Nanobody designs against a putative pterin-4-alpha-carbinolamine dehydratase

The target was a putative pterin-4-alpha-carbinolamine dehydratase: METYDELTSQPFLLNLKGWSYNNKGIEKKFEFKNFTEAIAFIVQLGFIAEKLNHHPELFNVYNKVNIRLSTPDAGGLTYKDFDLAKAINELL

The starting binder was a nanobody, numbered sequentially rather than by an antibody scheme: QLQLVESGGGLVQAGGSLRLSCTASGSTSVMGWFRQGPGKEREFVAVILVASGRTYYVDSVKGRFTISRDNAKNTLYLQMNSLKSEDTAVYYCAAILLSDSRPSYWGKGTRVTVSS

All structures and binding effects here were computed and would need confirming by experiment.

The first design changed the binder's Ala95 to Asp and Arg102 to Asn, and predicted binding went down sharply. Ala95 had only grazed target Leu7, and Arg102 had no consistent partner. The variant could not be placed reliably on the target. A charge near leucine may have been unfavorable, but neither replacement was isolated.

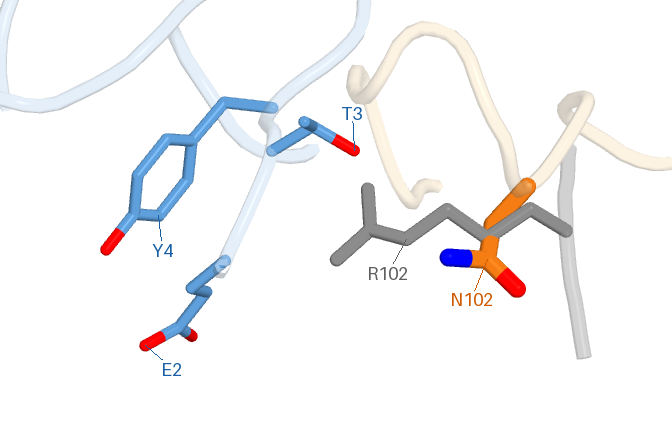
Arg102 to Asn overlaid on the parent's pose, with the old side chain gray, the new one orange, and target Glu2, Thr3 and Tyr4 blue. Dashes in these pictures mark polar contacts in a single prediction; only those that persist from model to model count as bonds in the text.

The variant with Tyr56 to Leu and Ala94 to Leu was predicted to be far less able to bind. In the parent, Tyr56 lay against target Pro11 and Leu14, and Ala94 against Leu7. No dependable complex emerged, so losing the ring and crowding Leu7 both remained possible causes.

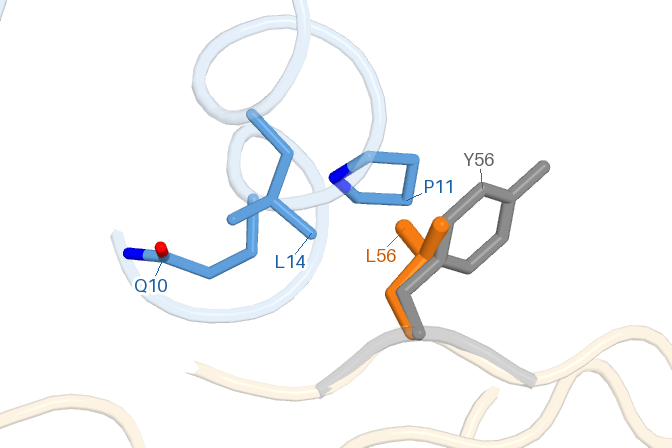
Tyr56 to Leu on the parent's pose, with target Gln10, Pro11 and Leu14.

Changing Tyr56 to Val and Ala95 to Met left the modelled binder holding the target much less tightly. Its position became uncertain. Valine may have been too short to span target Pro11 and Leu14, though the larger methionine near Leu7 could also have contributed.

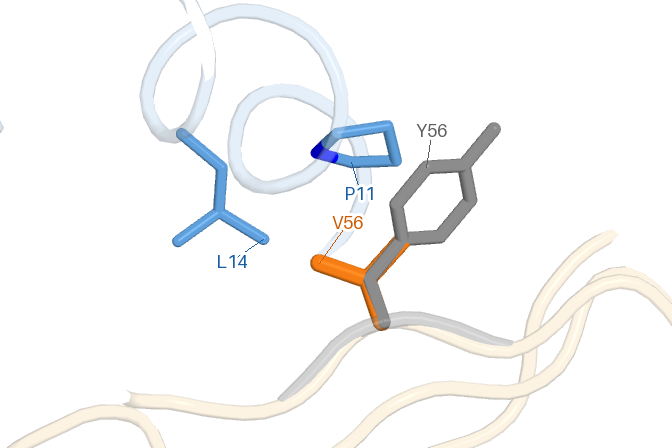
Tyr56 to Val on the parent's pose, with target Pro11 and Leu14.

With Tyr56 to Arg installed, the binder was expected to prove far inferior. No convincing binding arrangement was found. A flexible, charged side chain was presumably a poor substitute for a ring resting on the target's nonpolar Pro11 and Leu14.

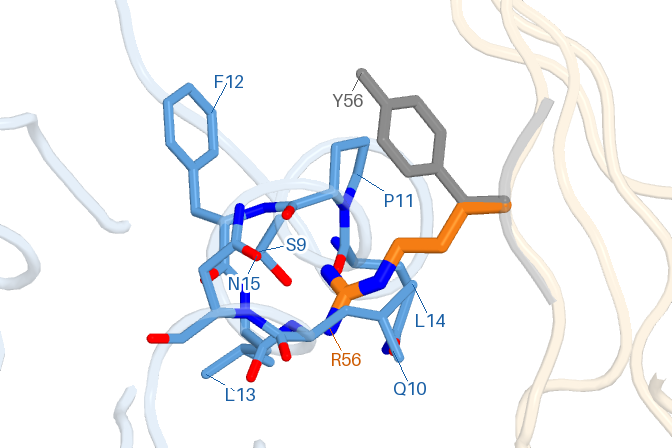
Tyr56 to Arg on the parent's pose, with target Ser9 through Asn15.

Relative to the parent, Tyr56 to Leu alone made a much poorer predicted binder. It too lacked a reliable placement, even with Ala94 intact. Since leucine is hydrophobic, this suggested that target Pro11 and Leu14 also called for the reach or flat face of a ring.

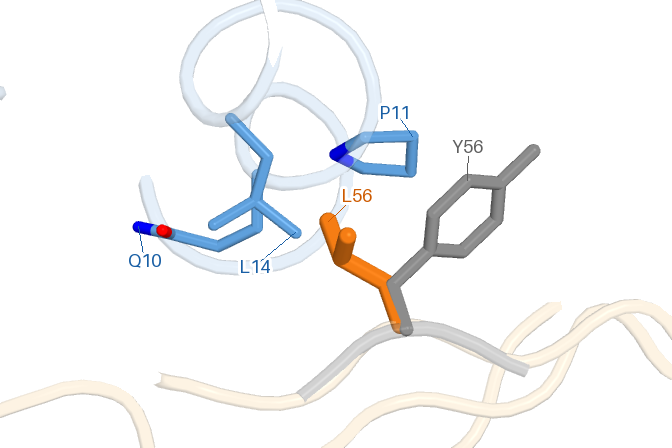
Tyr56 to Leu alone on the parent's pose, with target Gln10, Pro11 and Leu14.

Pro103 to Arg seemed to hurt computed binding badly. Proline had made only glancing contact with target Asp5, and the variant had no trustworthy bound structure. The contacts did not explain the loss, though proline's rigidity may have shaped the binder's loop.

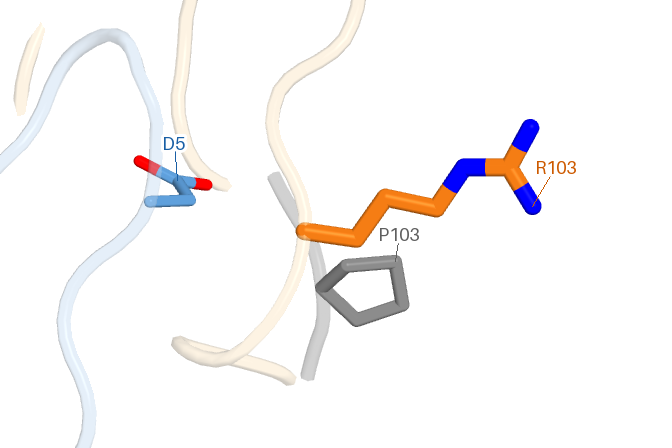
Pro103 to Arg beside target Asp5.

After Ile96 to Tyr, predicted binding fell steeply. Isoleucine had rested against target Thr8, while tyrosine's contacts could not be established. A rigid ring may have fitted poorly at this spot on the target's helix.

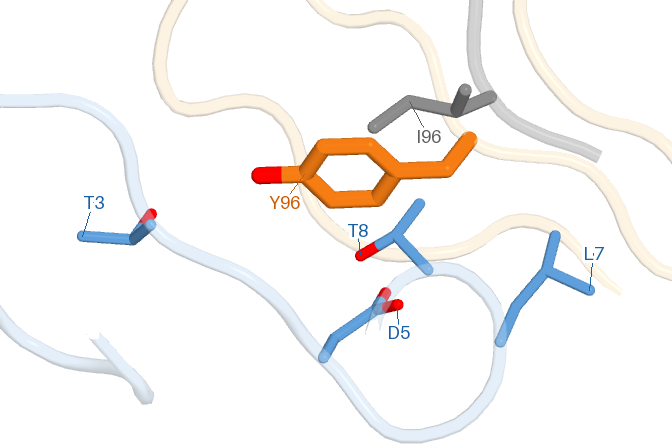
Ile96 to Tyr on the parent's pose, with target Thr3, Asp5, Leu7 and Thr8.

The Ser104 to Thr variant was predicted to be better able to bind, and it replaced the starting design as the parent. Threonine kept serine's backbone and side-chain hydrogen bonds to target Asp5 and its contact with Leu7, and added a hydrogen bond to the Leu7 backbone. Binder Phe34 also gained contact with target Gln10. The extra methyl group may have helped orient the hydroxyl in this setting.

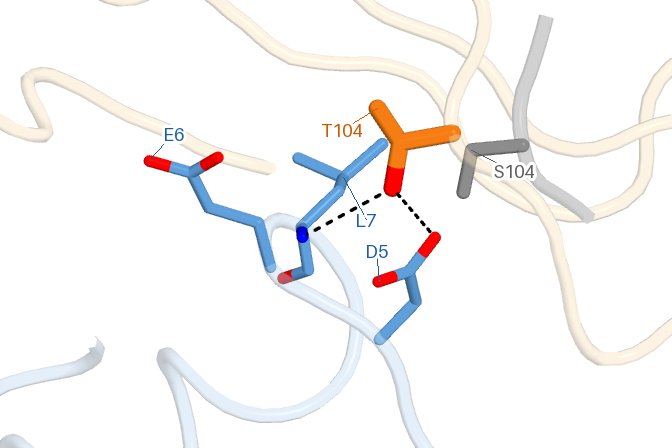
Ser104 to Thr beside target Asp5, Glu6 and Leu7.

Together, Ser101 to Gln and Pro103 to Thr left the nanobody binding far less tightly in the prediction. In the parent, Ser101 hydrogen-bonded to both the backbone and side chain of target Thr3, while Pro103 brushed Asp5. The variant's placement was unresolved. Disrupted hydrogen bonds, a looser loop or both could have been responsible.

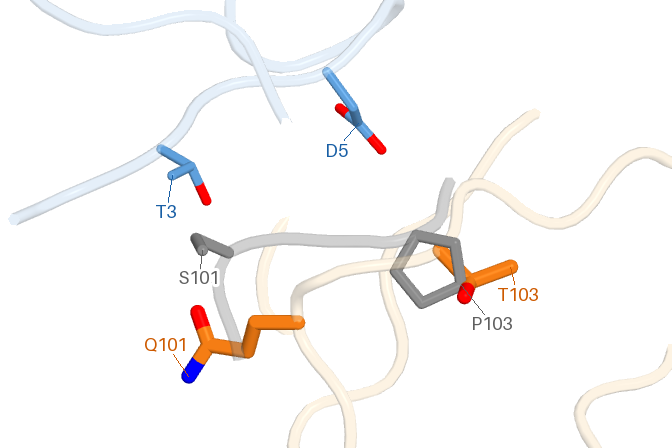
Ser101 to Gln and Pro103 to Thr, with target Thr3 and Asp5.

With Arg102 to Glu in place, the design was expected to be a greatly inferior binder. In this parent, arginine lay against target Asp5 and hydrogen-bonded to the backbone of Gly75. Glutamate's side chain could not donate such a bond and might have repelled Asp5, although no reliable complex was available to show this.

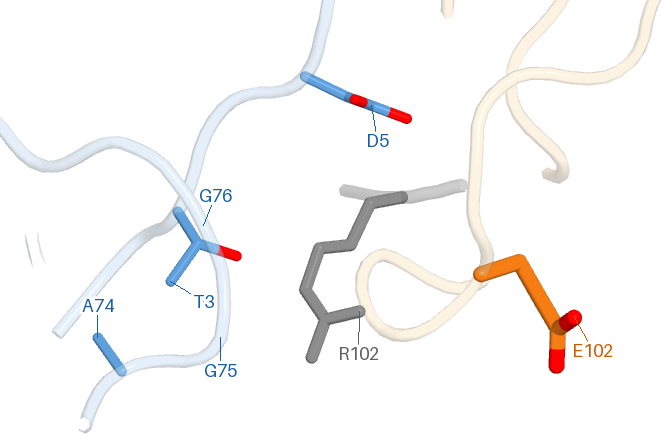
Arg102 to Glu on the parent's pose, with target Thr3, Asp5, Ala74, Gly75 and Gly76.

Compared with the parent, Leu49 to Tyr with Ile96 to Arg made a better predicted binder, and both were carried forward alongside Thr104. Leu49 had no lasting contact, whereas tyrosine reached target Pro11, which binder Val47 ceased to touch. Position 96 exchanged its contact with target Thr8 for a salt bridge to Asp5. A ring against proline and a flexible cation reaching a carboxylate were both plausible gains, but their contributions were not separated.

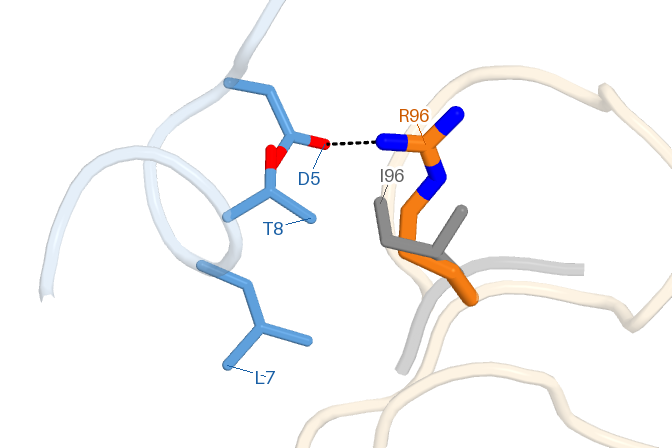
Ile96 to Arg beside target Asp5, Leu7 and Thr8.

Val30 to Thr with Val50 to Asn appeared to harm modelled binding. Threonine retained valine's contact with target Leu7 and added Thr8, binder Val47 regained target Pro11, and position 50 had no stable partner before or after. These contacts did not account for the decline. Making either site more polar may have carried a cost.

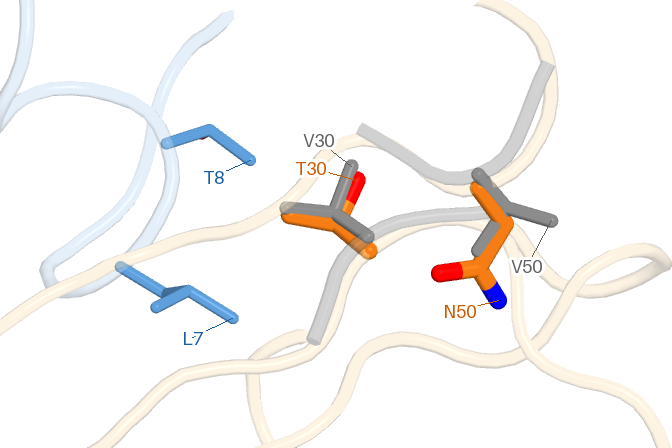
Val30 to Thr and Val50 to Asn, with target Leu7 and Thr8.

On changing Ala95 to Phe, computed binding went down. Both side chains only skimmed target Leu7, so the ring bought no additional contact. Its bulk may have disturbed the binder itself, but the interface offered no clear explanation.

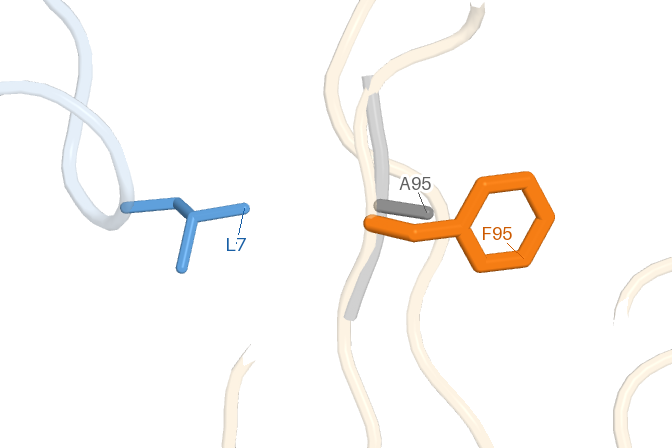
Ala95 to Phe beside target Leu7.

The design carrying Val30 to Gln and Arg102 to Ser was predicted to be much less able to bind. Valine's close contact with target Leu7 gave way to marginal contacts with Leu7 and Thr8, and serine lost the hydrogen bond that Arg102 made to target Thr3 in this parent. Binder Ala94 also lost its contact with Leu7. Both nonpolar and polar contacts suffered, and neither replacement could be blamed alone.

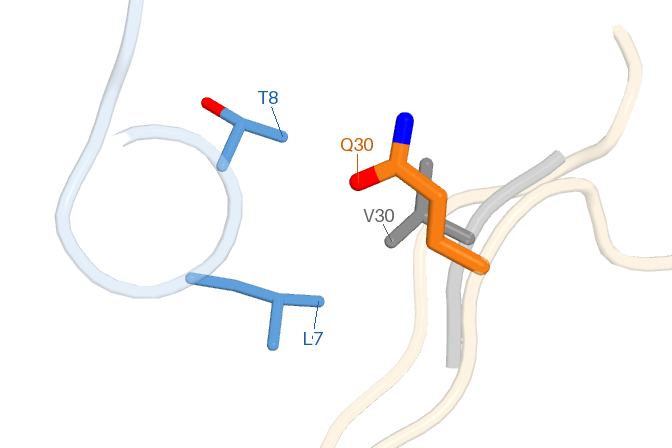
Val30 to Gln beside target Leu7 and Thr8.

In the prediction, Tyr56 to Asn left the binder holding the target less tightly. Asparagine still met target Pro11 but no longer reached Leu14. The smaller, polar side chain apparently covered only part of the hydrophobic surface that tyrosine had spanned.

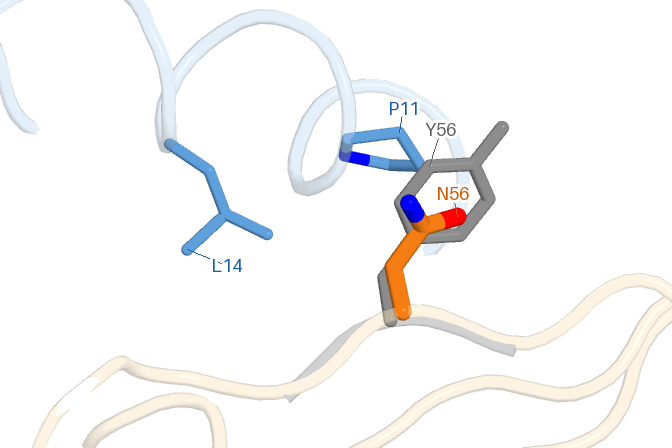
Tyr56 to Asn beside target Pro11 and Leu14.

With Ala95 to Gly installed, the design was expected to bind about as well as the parent, which was retained. Glycine, like alanine, made only faint contact with target Leu7, suggesting that the methyl group contributed little.

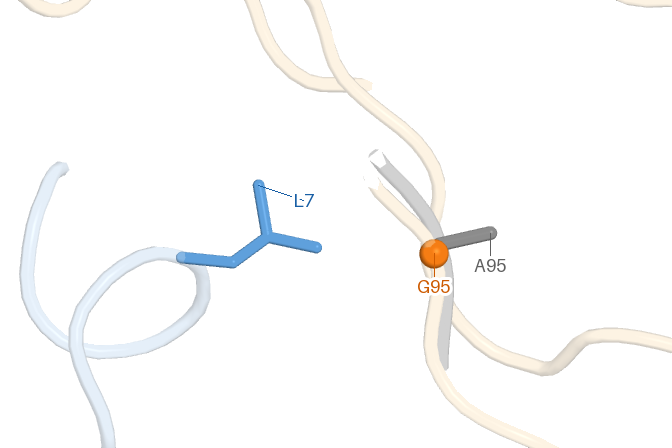
Ala95 to Gly beside target Leu7.

Relative to the parent, Tyr56 to Phe gave a roughly equivalent predicted binder and was not carried forward. Phenylalanine preserved the contacts with target Pro11 and Leu14. Set beside the losses with leucine, arginine and asparagine, this implied that the aromatic ring mattered and the hydroxyl was dispensable.

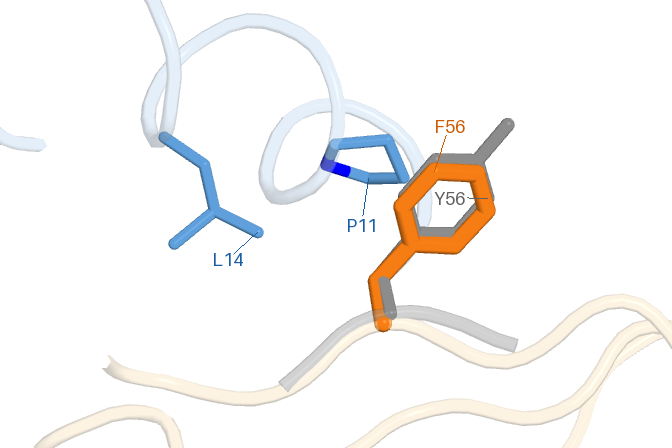
Tyr56 to Phe beside target Pro11 and Leu14.

Thr104 to Ser seemed to matter little for computed binding, and the parent kept threonine. Serine maintained both hydrogen bonds to target Asp5 and the contact with Leu7. Meanwhile binder Val47 regained target Pro11, and Arg96 added a hydrogen bond to the backbone of target Thr3. Threonine's extra bond to Leu7 was already absent in this parent, which may explain why its earlier advantage had faded.

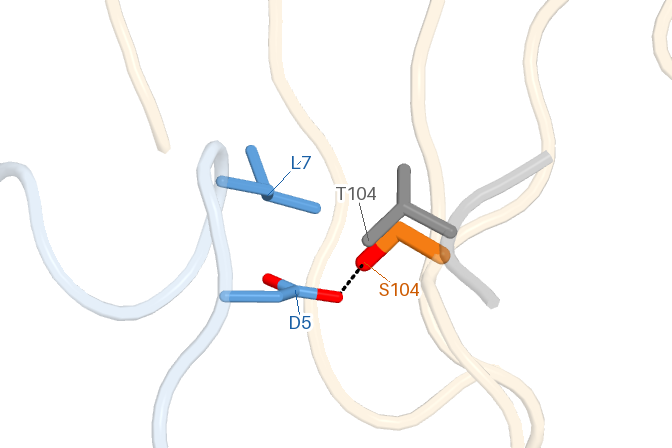
Thr104 to Ser beside target Asp5 and Leu7.

The best design overall combined Leu49 to Tyr, Ile96 to Arg and Ser104 to Thr. It was predicted to bind far better than the starting nanobody, with moderate confidence in the modelled interface.

Its sequence was: QLQLVESGGGLVQAGGSLRLSCTASGSTSVMGWFRQGPGKEREFVAVIYVASGRTYYVDSVKGRFTISRDNAKNTLYLQMNSLKSEDTAVYYCAARLLSDSRPTYWGKGTRVTVSS

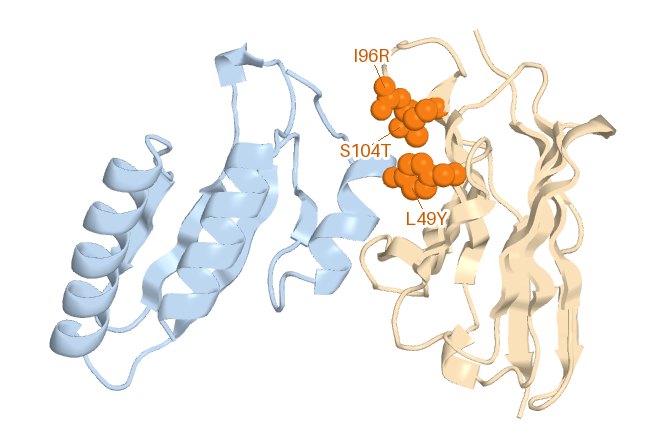
The final complex, with the target pale blue, the binder pale orange and the side chains changed from the start as orange spheres.

The predictions favored a binder that covered the target's helical Leu7, Pro11 and Leu14 with nonpolar side chains. Binder Val30, Phe34, Val47 and Ala94 gathered around Leu7, Phe44 met Gln10 and Leu14, and Tyr49 lay on Pro11. The clearest preference was for an aromatic ring, tyrosine or phenylalanine, at binder position 56. The target's neighboring acidic loop was matched by positive charges and hydrogen-bond donors: binder Arg42 paired with Glu6, Arg96 with Asp5 and Arg102 with Thr3, while threonine or serine at 104 bonded to Asp5. Tyr49 and Arg96 were supported only as a pair.

The predictions disfavored nonaromatic replacements at 56, phenylalanine at 95, tyrosine at 96, an acidic residue at 102 and giving up Pro103. Polar replacements at 30 and 50, leucine at 94 and glutamine at 101 also warranted caution, although each was seen only alongside another change.